Designing a minibinder against a bacterial peptidase C-terminal domain protein

The target was a peptidase C-terminal archaeal/bacterial domain-containing protein from Verrucomicrobiota, possibly represented here by just one domain.

Target sequence: MKPSARFLLLTTVLTLCGTNLNSSQIDISLESDPMAARVDARKIAVKFRDRGYRITPVANGDNLTSFTQFDLNLTKGTDCVIMVGIDSAMPDVDLYVKDDVGNMIRADTRTINRACVEFSASYNGDYTVVVKPTASDPVGHFAVLIGVQPSGYQ

Starting minibinder, 69 residues: MDEREFAEELLEFFEENVERFREREEERIDFRDNHIYVEFEDGVFFFSDDDYVAYIDPDEGEFGLSRID

A model of the two together, with the target as the first chain:
């Protein structure tokens, strides 16, 4: 007997998820949708995976707060990329990376699209990442991924 | 059509391998004579190749697929 139960489950999931999803516009909401932001971040990440980065999710958030901040501990010579995906409700997001004394290393403050910065760690230690969304109604969402790879293996 | 075929093959592949994917942060694996990256975050599986990002949320019974432009 074929695994009919597994086939029925797959068919049910496809139907529930819209098996008529033959369009390229599945799952991207025109409105507030945290999953859309998480998907958008992965769209940014694809080319960095192809370049040898190991990608790790680090934060998900929204624009109900003025900013989100976290630290990364990196080894000198590590290449790093910070990627911020957004949903369609997010007007803008700014991305900053600071060193352990508060000096700005990189920023992406362009007023359109998702945010992305690349840098190489100049010392062993903590780097501060700041994600600063613009407020909106309805609420916008963002998702943050990081990529790392050893320097010199590009 | 290409998207529907991709979705059907991916869901079958997921069903056959779900236990494997729960235990890894990120994995590059063979799929459709190419490679796909699989990751698991907060109960959601994400699948990425050069053309698509897809997700499966088994707890909510949700599947999504989006083409990379």
């Amino acid at each position: 007997m074929k695994p009919s139960a597994r086939f029925l489950l797959l068919t049910t999931v496809l139907t529930l998820c819209g098996t008529n999803l033959n369009s390229s516009q599945i799952d991207i909401s025109l409105e507030s949708d945290p999953m859309a932001a998480r998907v958008d971040a992965r769209k940014i990440a694809v080319k960095f995976r192809d370049r040898g980065y190991r990608i790790t999710p680090v934060a998900n958030g929204d624009n109900l707060t003025s900013f989100t901040q976290f630290d990364l501990n990196l080894t000198k010579g590590t290449d790093c990329v910070i990627m911020v995906g957004i949903d369609s409700a997010m007007p803008d997001v700014d991305l900053y990376v600071k060193d352990d004394v508060g000096n700005m290393i990189r920023a992406d403050t362009r007023t359109i699209n998702r945010a992305c910065v690349e840098f190489s760690a100049s010392y062993n230690g903590d780097y501060t990442v700041v994600v600063k969304p613009t407020a909106s109604d309805p609420v916008g969402h963002f998702a943050v991924l990081i990529g790392v790879q050893p320097s010199g293996y590009q | 059509m290409d998207e529907r075929e991709f979705a059907e093959e991916l869901l079958e592949f997921f069903e056959e391998n779900v236990e494997r994917f729960r235990e890894r942060e990120e994995e590059r694996i063979d799929f459709r004579d190419n490679h796909i990256y699989v990751e698991f975050e907060d109960g959601v599986f994400f699948f990425s190749d050069d053309d698509y990002v897809a997700y499966i949320d088994p707890d909510e019974g949700e599947f999504g697929l989006s083409r990379i432009d």

Nothing was measured: all structures and effects on binding were computed predictions.

The site centred on a target helix that presented nonpolar Met35, Val39 and Val46 among basic Arg38, Arg42, Lys43 and Arg49. The binder laid its sheet against this helix, offering Val44, Phe46, Val53 and Tyr55 for packing and Glu26, Glu39 and Glu41 for salt bridges. Each design was made from, and compared with, the best so far, called the incumbent.

Design 1. The Y37H variant's predicted affinity stayed about level with that of the starting design, which remained the incumbent. On the binder's second strand, histidine rested against target Arg49 as tyrosine had, suggesting that either ring could serve. The pose shifted, and binder Glu26 lost its salt bridge to that arginine without evident net cost.

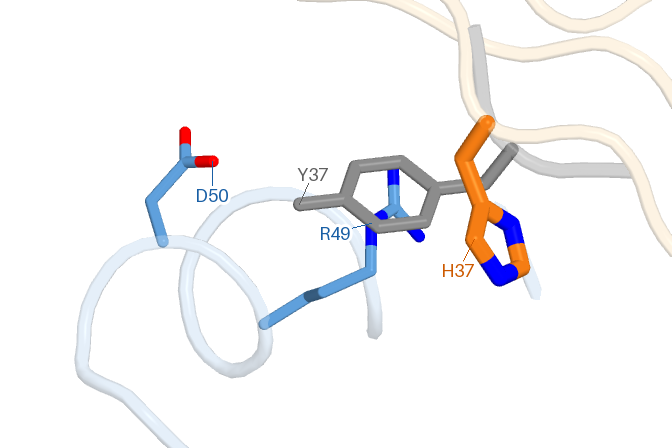
Y37H beside target Arg49 and Asp50, with the old side chain gray, the new one orange and target residues blue. Dashes in these pictures mark polar contacts in a single prediction; the text goes by what most predictions agree on, which may be fewer bonds.

Design 2. Introduced into the binder, F63L left the modelled affinity essentially conserved. This fifth-strand position traded packing against target Leu21 for target Leu10 as the binder moved. One nonpolar contact apparently made up for the other, and the substitution was not kept.

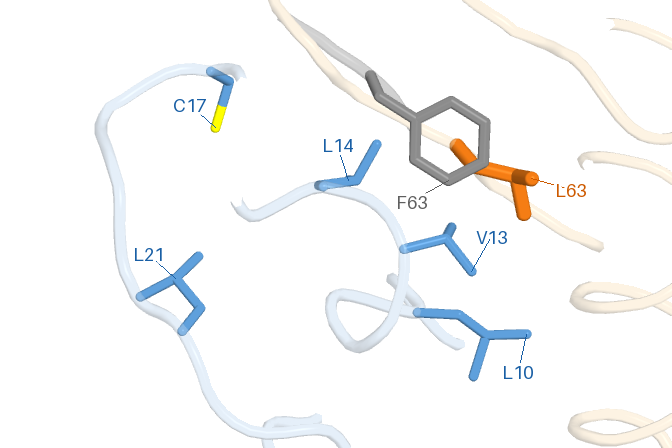
F63L with target Leu10, Val13, Leu14 and Leu21.

Design 3. Predicted binding with E12G+E39R+D42N worsened sharply, and the binder could no longer be placed reliably. Its helical Glu12 had lacked a steady partner, and its loop residue Asp42 had only grazed the target. Second-strand Glu39, however, had formed salt bridges with target Arg42 and Arg49. Charge reversal there was the likeliest cause, although this design did not isolate it.

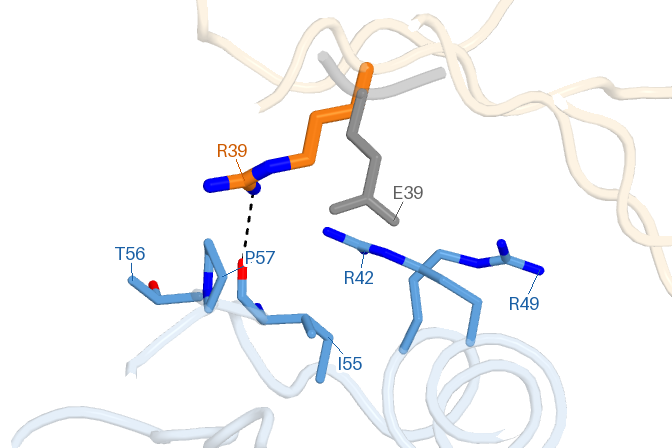
E39R with target Arg42, Arg49 and Pro57.

Design 4. When Y55F+F63L+L65V was tried, computed binding rose, and this design became the incumbent. Fourth-strand Phe55 kept tyrosine's contacts with target Met35 and Val39. In a shifted pose, binder Leu63 left target Leu21 to pack against Leu10, while Val65 replaced a leucine that had merely brushed target Ile26 and Asp27. The backbones of binder Leu63 and Val65 now hydrogen-bonded to those of target Leu10 and Leu8, respectively. Such strand pairing satisfies exposed backbone groups and may explain the gain. F63L alone had been neutral, so no single substitution could be credited.

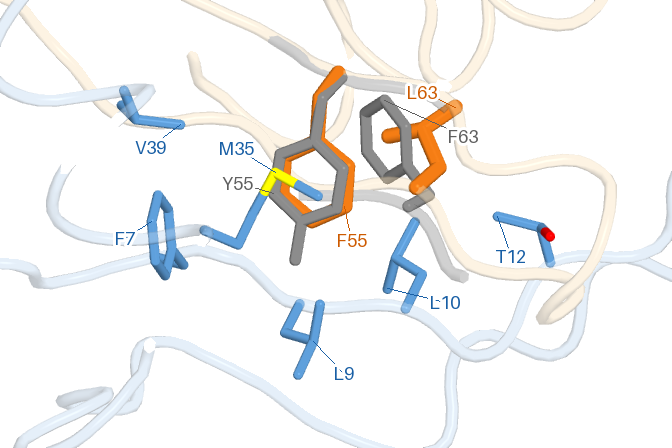
F63L and Y55F near target Phe7, Leu10, Met35 and Val39, with the old binder laid onto the new pose.

Design 5. The A7G variant's predicted affinity rose above the incumbent's, and the substitution was carried forward. In the binder's first helix, both alanine and glycine only skimmed target Leu10, so local contacts did not explain the gain. Elsewhere, binder Arg4 met target Leu8, and binder His35 and Tyr37 gained hydrogen bonds to target Asp50. Packing on target Leu14 and Leu16 was lost. The benefit may have been indirect.

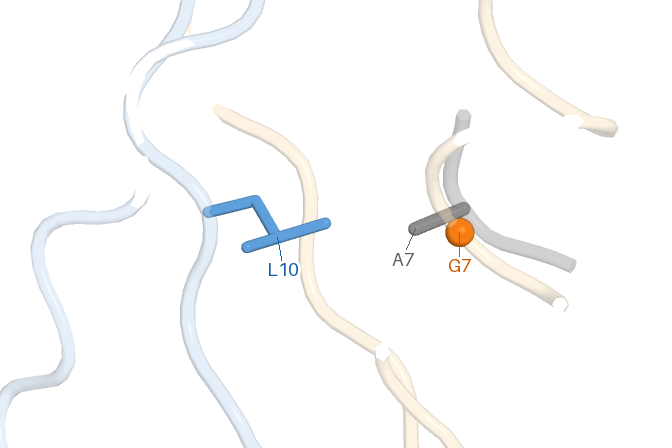
A7G beside target Leu10.

Design 6. Once introduced, Y37E+E41Q+S66F severely compromised the expected affinity. Binder Glu37 still touched target Arg49 but lost tyrosine's contacts with target Asp50. On the same strand, Gln41 offered only hydrogen bonds to target Arg38 and Arg42, where glutamate had made salt bridges. Fifth-strand Phe66 reached target Val39 but gave up serine's hydrogen bonds to target Lys43 and the Arg6 backbone. The pose also moved, and the combined polar losses probably outweighed the new packing.

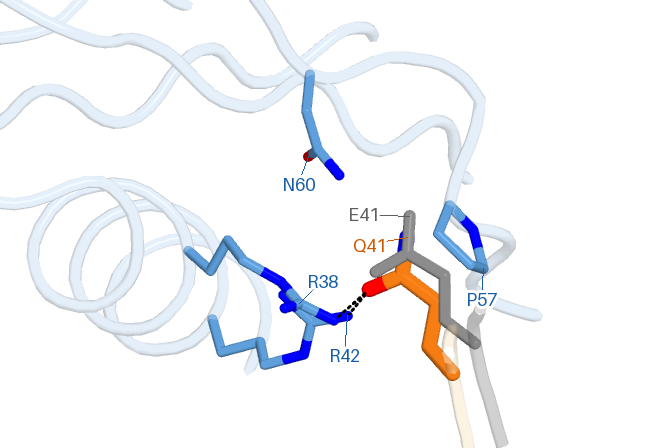
E41Q with target Arg38, Arg42, Pro57 and Asn60.

Design 7. Modelled binding with L11M+G61N+D69S worsened greatly, leaving no trustworthy pose. In the incumbent, helical Leu11 had leaned on target Leu21, fifth-strand Gly61 had paired its backbone with target Thr12, and terminal Asp69 had made no lasting contact. Disturbed helix packing or strand pairing was plausible, but the two could not be separated.

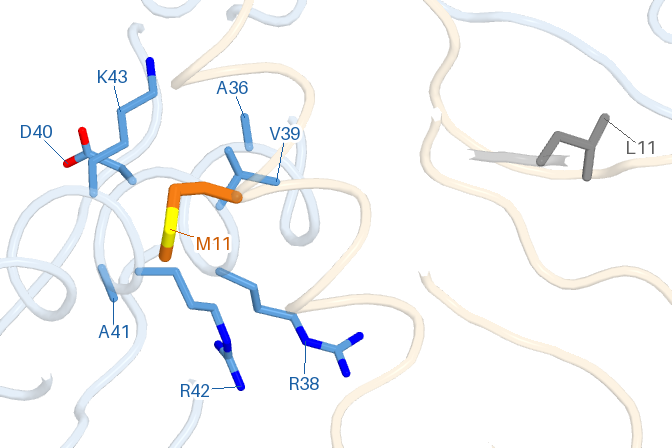
L11M with target Arg38, Val39, Arg42 and Lys43, the variant laid onto the earlier design's pose.

Design 8. When E26W+E39Y+F46Y was tried, predicted binding dropped steeply, and the binder's placement became uncertain. First-strand Glu26 had paired with target Arg49, and Glu39 with target Arg42 and Arg49. Third-strand Phe46 had nestled against target Met35, Arg38 and Arg42. Replacing the acids with bulky rings removed charge complementarity, which probably hurt, while the effect of the added hydroxyl at position 46 remained unknown.

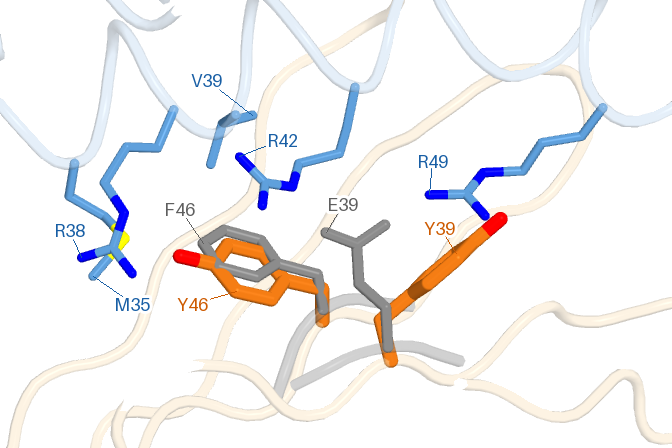
F46Y and E39Y near target Met35, Arg38, Arg42 and Arg49, the variant laid onto the earlier design's pose.

Design 9. The D42E variant's computed affinity stayed roughly level, and the incumbent was retained. Either acid in this binder loop made only glancing contact with target Arg38 and Asn60, though binder Val44 gained packing on that arginine. A longer side chain of the same charge seemed to matter little at the rim.

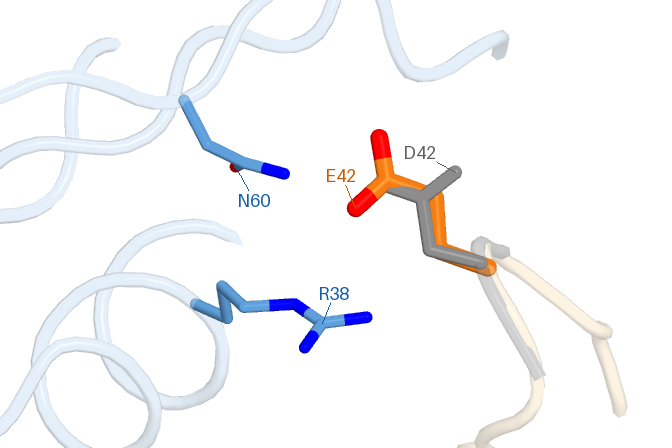
D42E beside target Arg38 and Asn60.

Design 10. Introduced into the fifth strand, G64Y gave a badly compromised predicted affinity. Glycine had scarcely met target Leu8, whereas tyrosine reached target Ile28, Leu30 and Val39. The binder shifted, however, and its Glu3, Glu15 and His35 lost their contacts with target Leu8, Thr19 and Asp50, respectively. Making room for the ring apparently cost more than its packing returned.

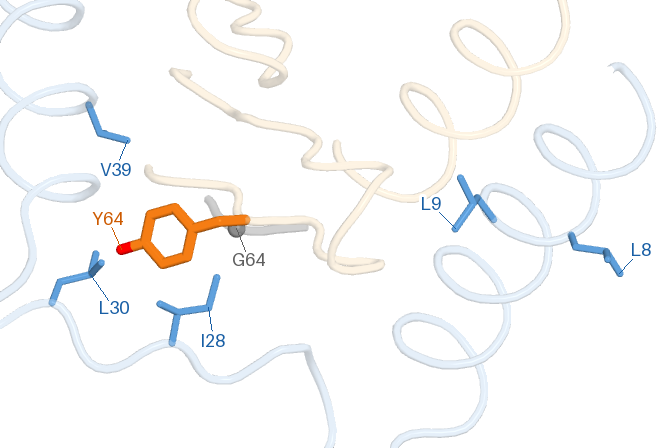
G64Y with target Leu8, Ile28, Leu30 and Val39.

Design 11. Expected binding with Y37L+S48D+E62Y worsened markedly. On the third strand, Asp48 gained salt bridges to target Arg42 and Arg49, where serine had hardly engaged, but binder Glu26 lost its own bridge to Arg49. Binder Leu37 still packed against that arginine, yet the hydrogen bonds from positions 35 and 37 to target Asp50 disappeared. Fifth-strand Tyr62 found no steady partner, where glutamate had grazed target Leu10 and Thr12. The added acid may have competed for an arginine that was already paired.

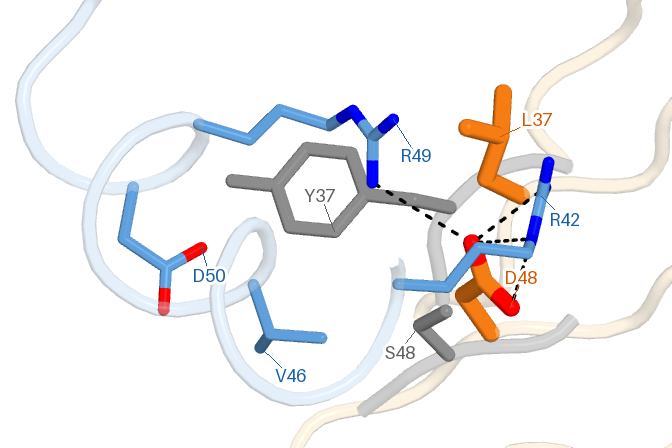
Y37L and S48D with target Arg42, Val46, Arg49 and Asp50.

Design 12. When V53D was tried, modelled binding fell heavily, and no dependable complex emerged. Fourth-strand Val53 had sat against target Val39, Arg42 and Lys43. An acid might seem suited to such basic neighbours, but arginine and lysine also have long nonpolar stems. Valine probably packed against these, in a spot where burying a charge would be costly.

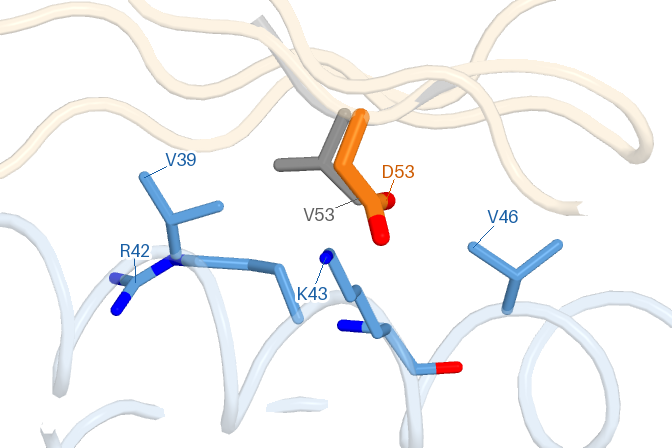
V53D near target Val39, Arg42, Lys43 and Val46, the variant laid onto the earlier design's pose.

Design 13. The E39R variant's predicted affinity sank far below the incumbent's, with no credible binding geometry. Binder Glu39 had bridged target Arg42 and Arg49, and an arginine would presumably repel both. Charge reversal alone was enough here, supporting the suspicion raised by design 3.

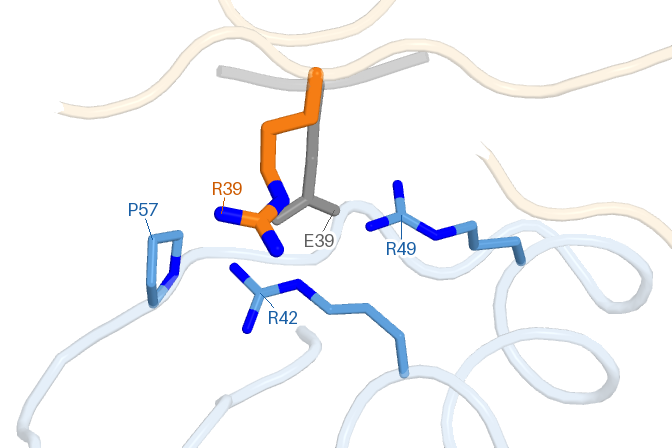
E39R near target Arg42, Arg49 and Pro57, the variant laid onto the earlier design's pose.

Design 14. Introduced alone, V53A roughly conserved the computed affinity and was not adopted. Alanine hardly reached target Val39, Arg42 and Lys43, against which valine had packed. As the pose adjusted, binder Phe46 and Phe55 closed onto target Val39, perhaps compensating, while the binder's helix lost some packing. Together with design 12, this suggested that position 53 tolerated lost bulk much better than added negative charge.

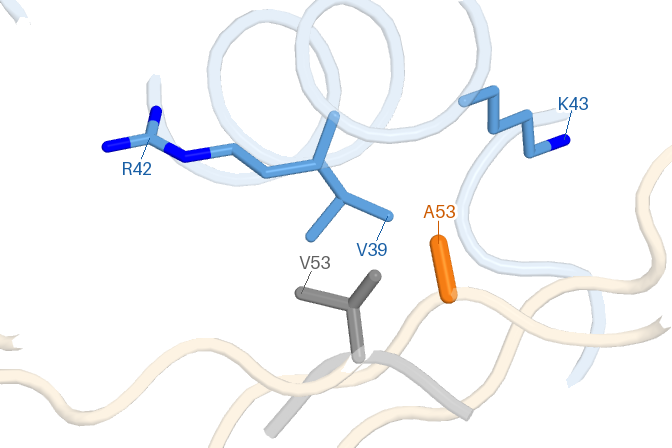
V53A with target Val39, Arg42 and Lys43.

Design 15. Predicted binding with Y37G+E39L+F46V worsened drastically, and the pose was unresolved. The binder gave up the Tyr37 side chain that met target Arg49 and Asp50, the Glu39 charge between the target arginines, and the Phe46 ring against target Met35, Arg38 and Arg42. Losses of charge pairing and of packing could both have contributed.

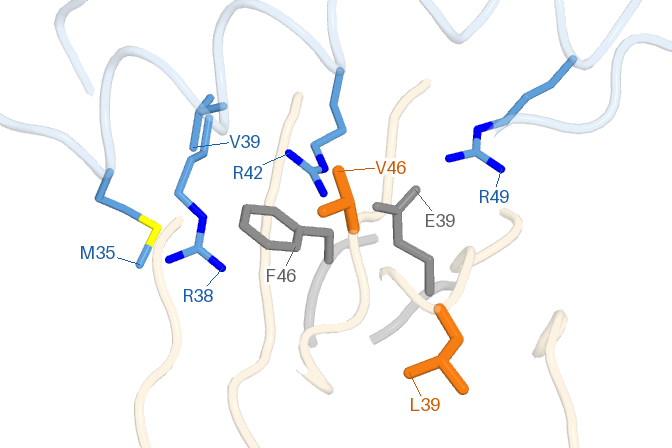
F46V and E39L near target Met35, Arg38, Arg42 and Arg49, the variant laid onto the earlier design's pose.

Design 16. When Y37W+D50Y+F55I was tried, modelled binding dropped. The binder's loop residue Asp50 had lain close to the target's own Asp50, and tyrosine replaced that like-charge encounter with a hydrogen bond and packing that extended to target Val46. Binder Trp37 kept contact with target Arg49, but neither it nor His35 now bonded to target Asp50. Binder Ile55 met target Phe7 and Met35, as phenylalanine had. Any benefit in the loop seemed outweighed by the accompanying changes.

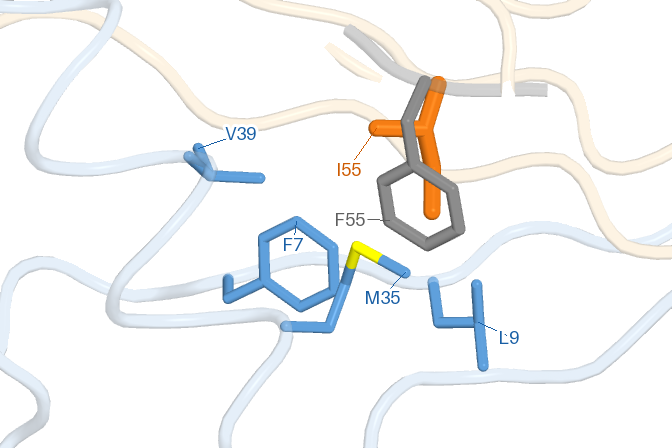
F55I with target Phe7, Leu9, Met35 and Val39.

The best design overall was design 5, which carried A7G+Y55F+F63L+L65V. It was predicted to bind better than the starting design, and its interface was modelled with confidence.

Final sequence: MDEREFGEELLEFFEENVERFREREEERIDFRDNHIYVEFEDGVFFFSDDDYVAFIDPDEGELGVSRID

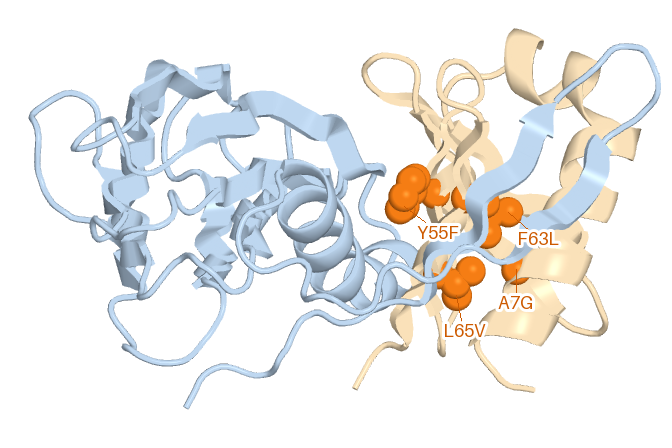
The whole final complex, with the target pale blue, the binder pale orange and side chains that differ from the start as orange spheres.

The predictions favored a binder that met the target's basic helix with well-placed acids: Glu39 between target Arg42 and Arg49, supported by Glu26 and Glu41, which were changed only in combinations. Beside these acids, binder Phe46 and Phe55 supplied aromatic packing, position 53 suited a small nonpolar residue, and His35 and Tyr37 offered hydrogen bonds to target Asp50. The favored design also paired the backbones of binder Gly61, Leu63 and Val65 with the target's N-terminal strand, kept a small polar serine at 66, and had glycine at 7. The predictions argued against arginine at 39, aspartate at 53 and a large ring at 64, and against adding contacts at the expense of established ones.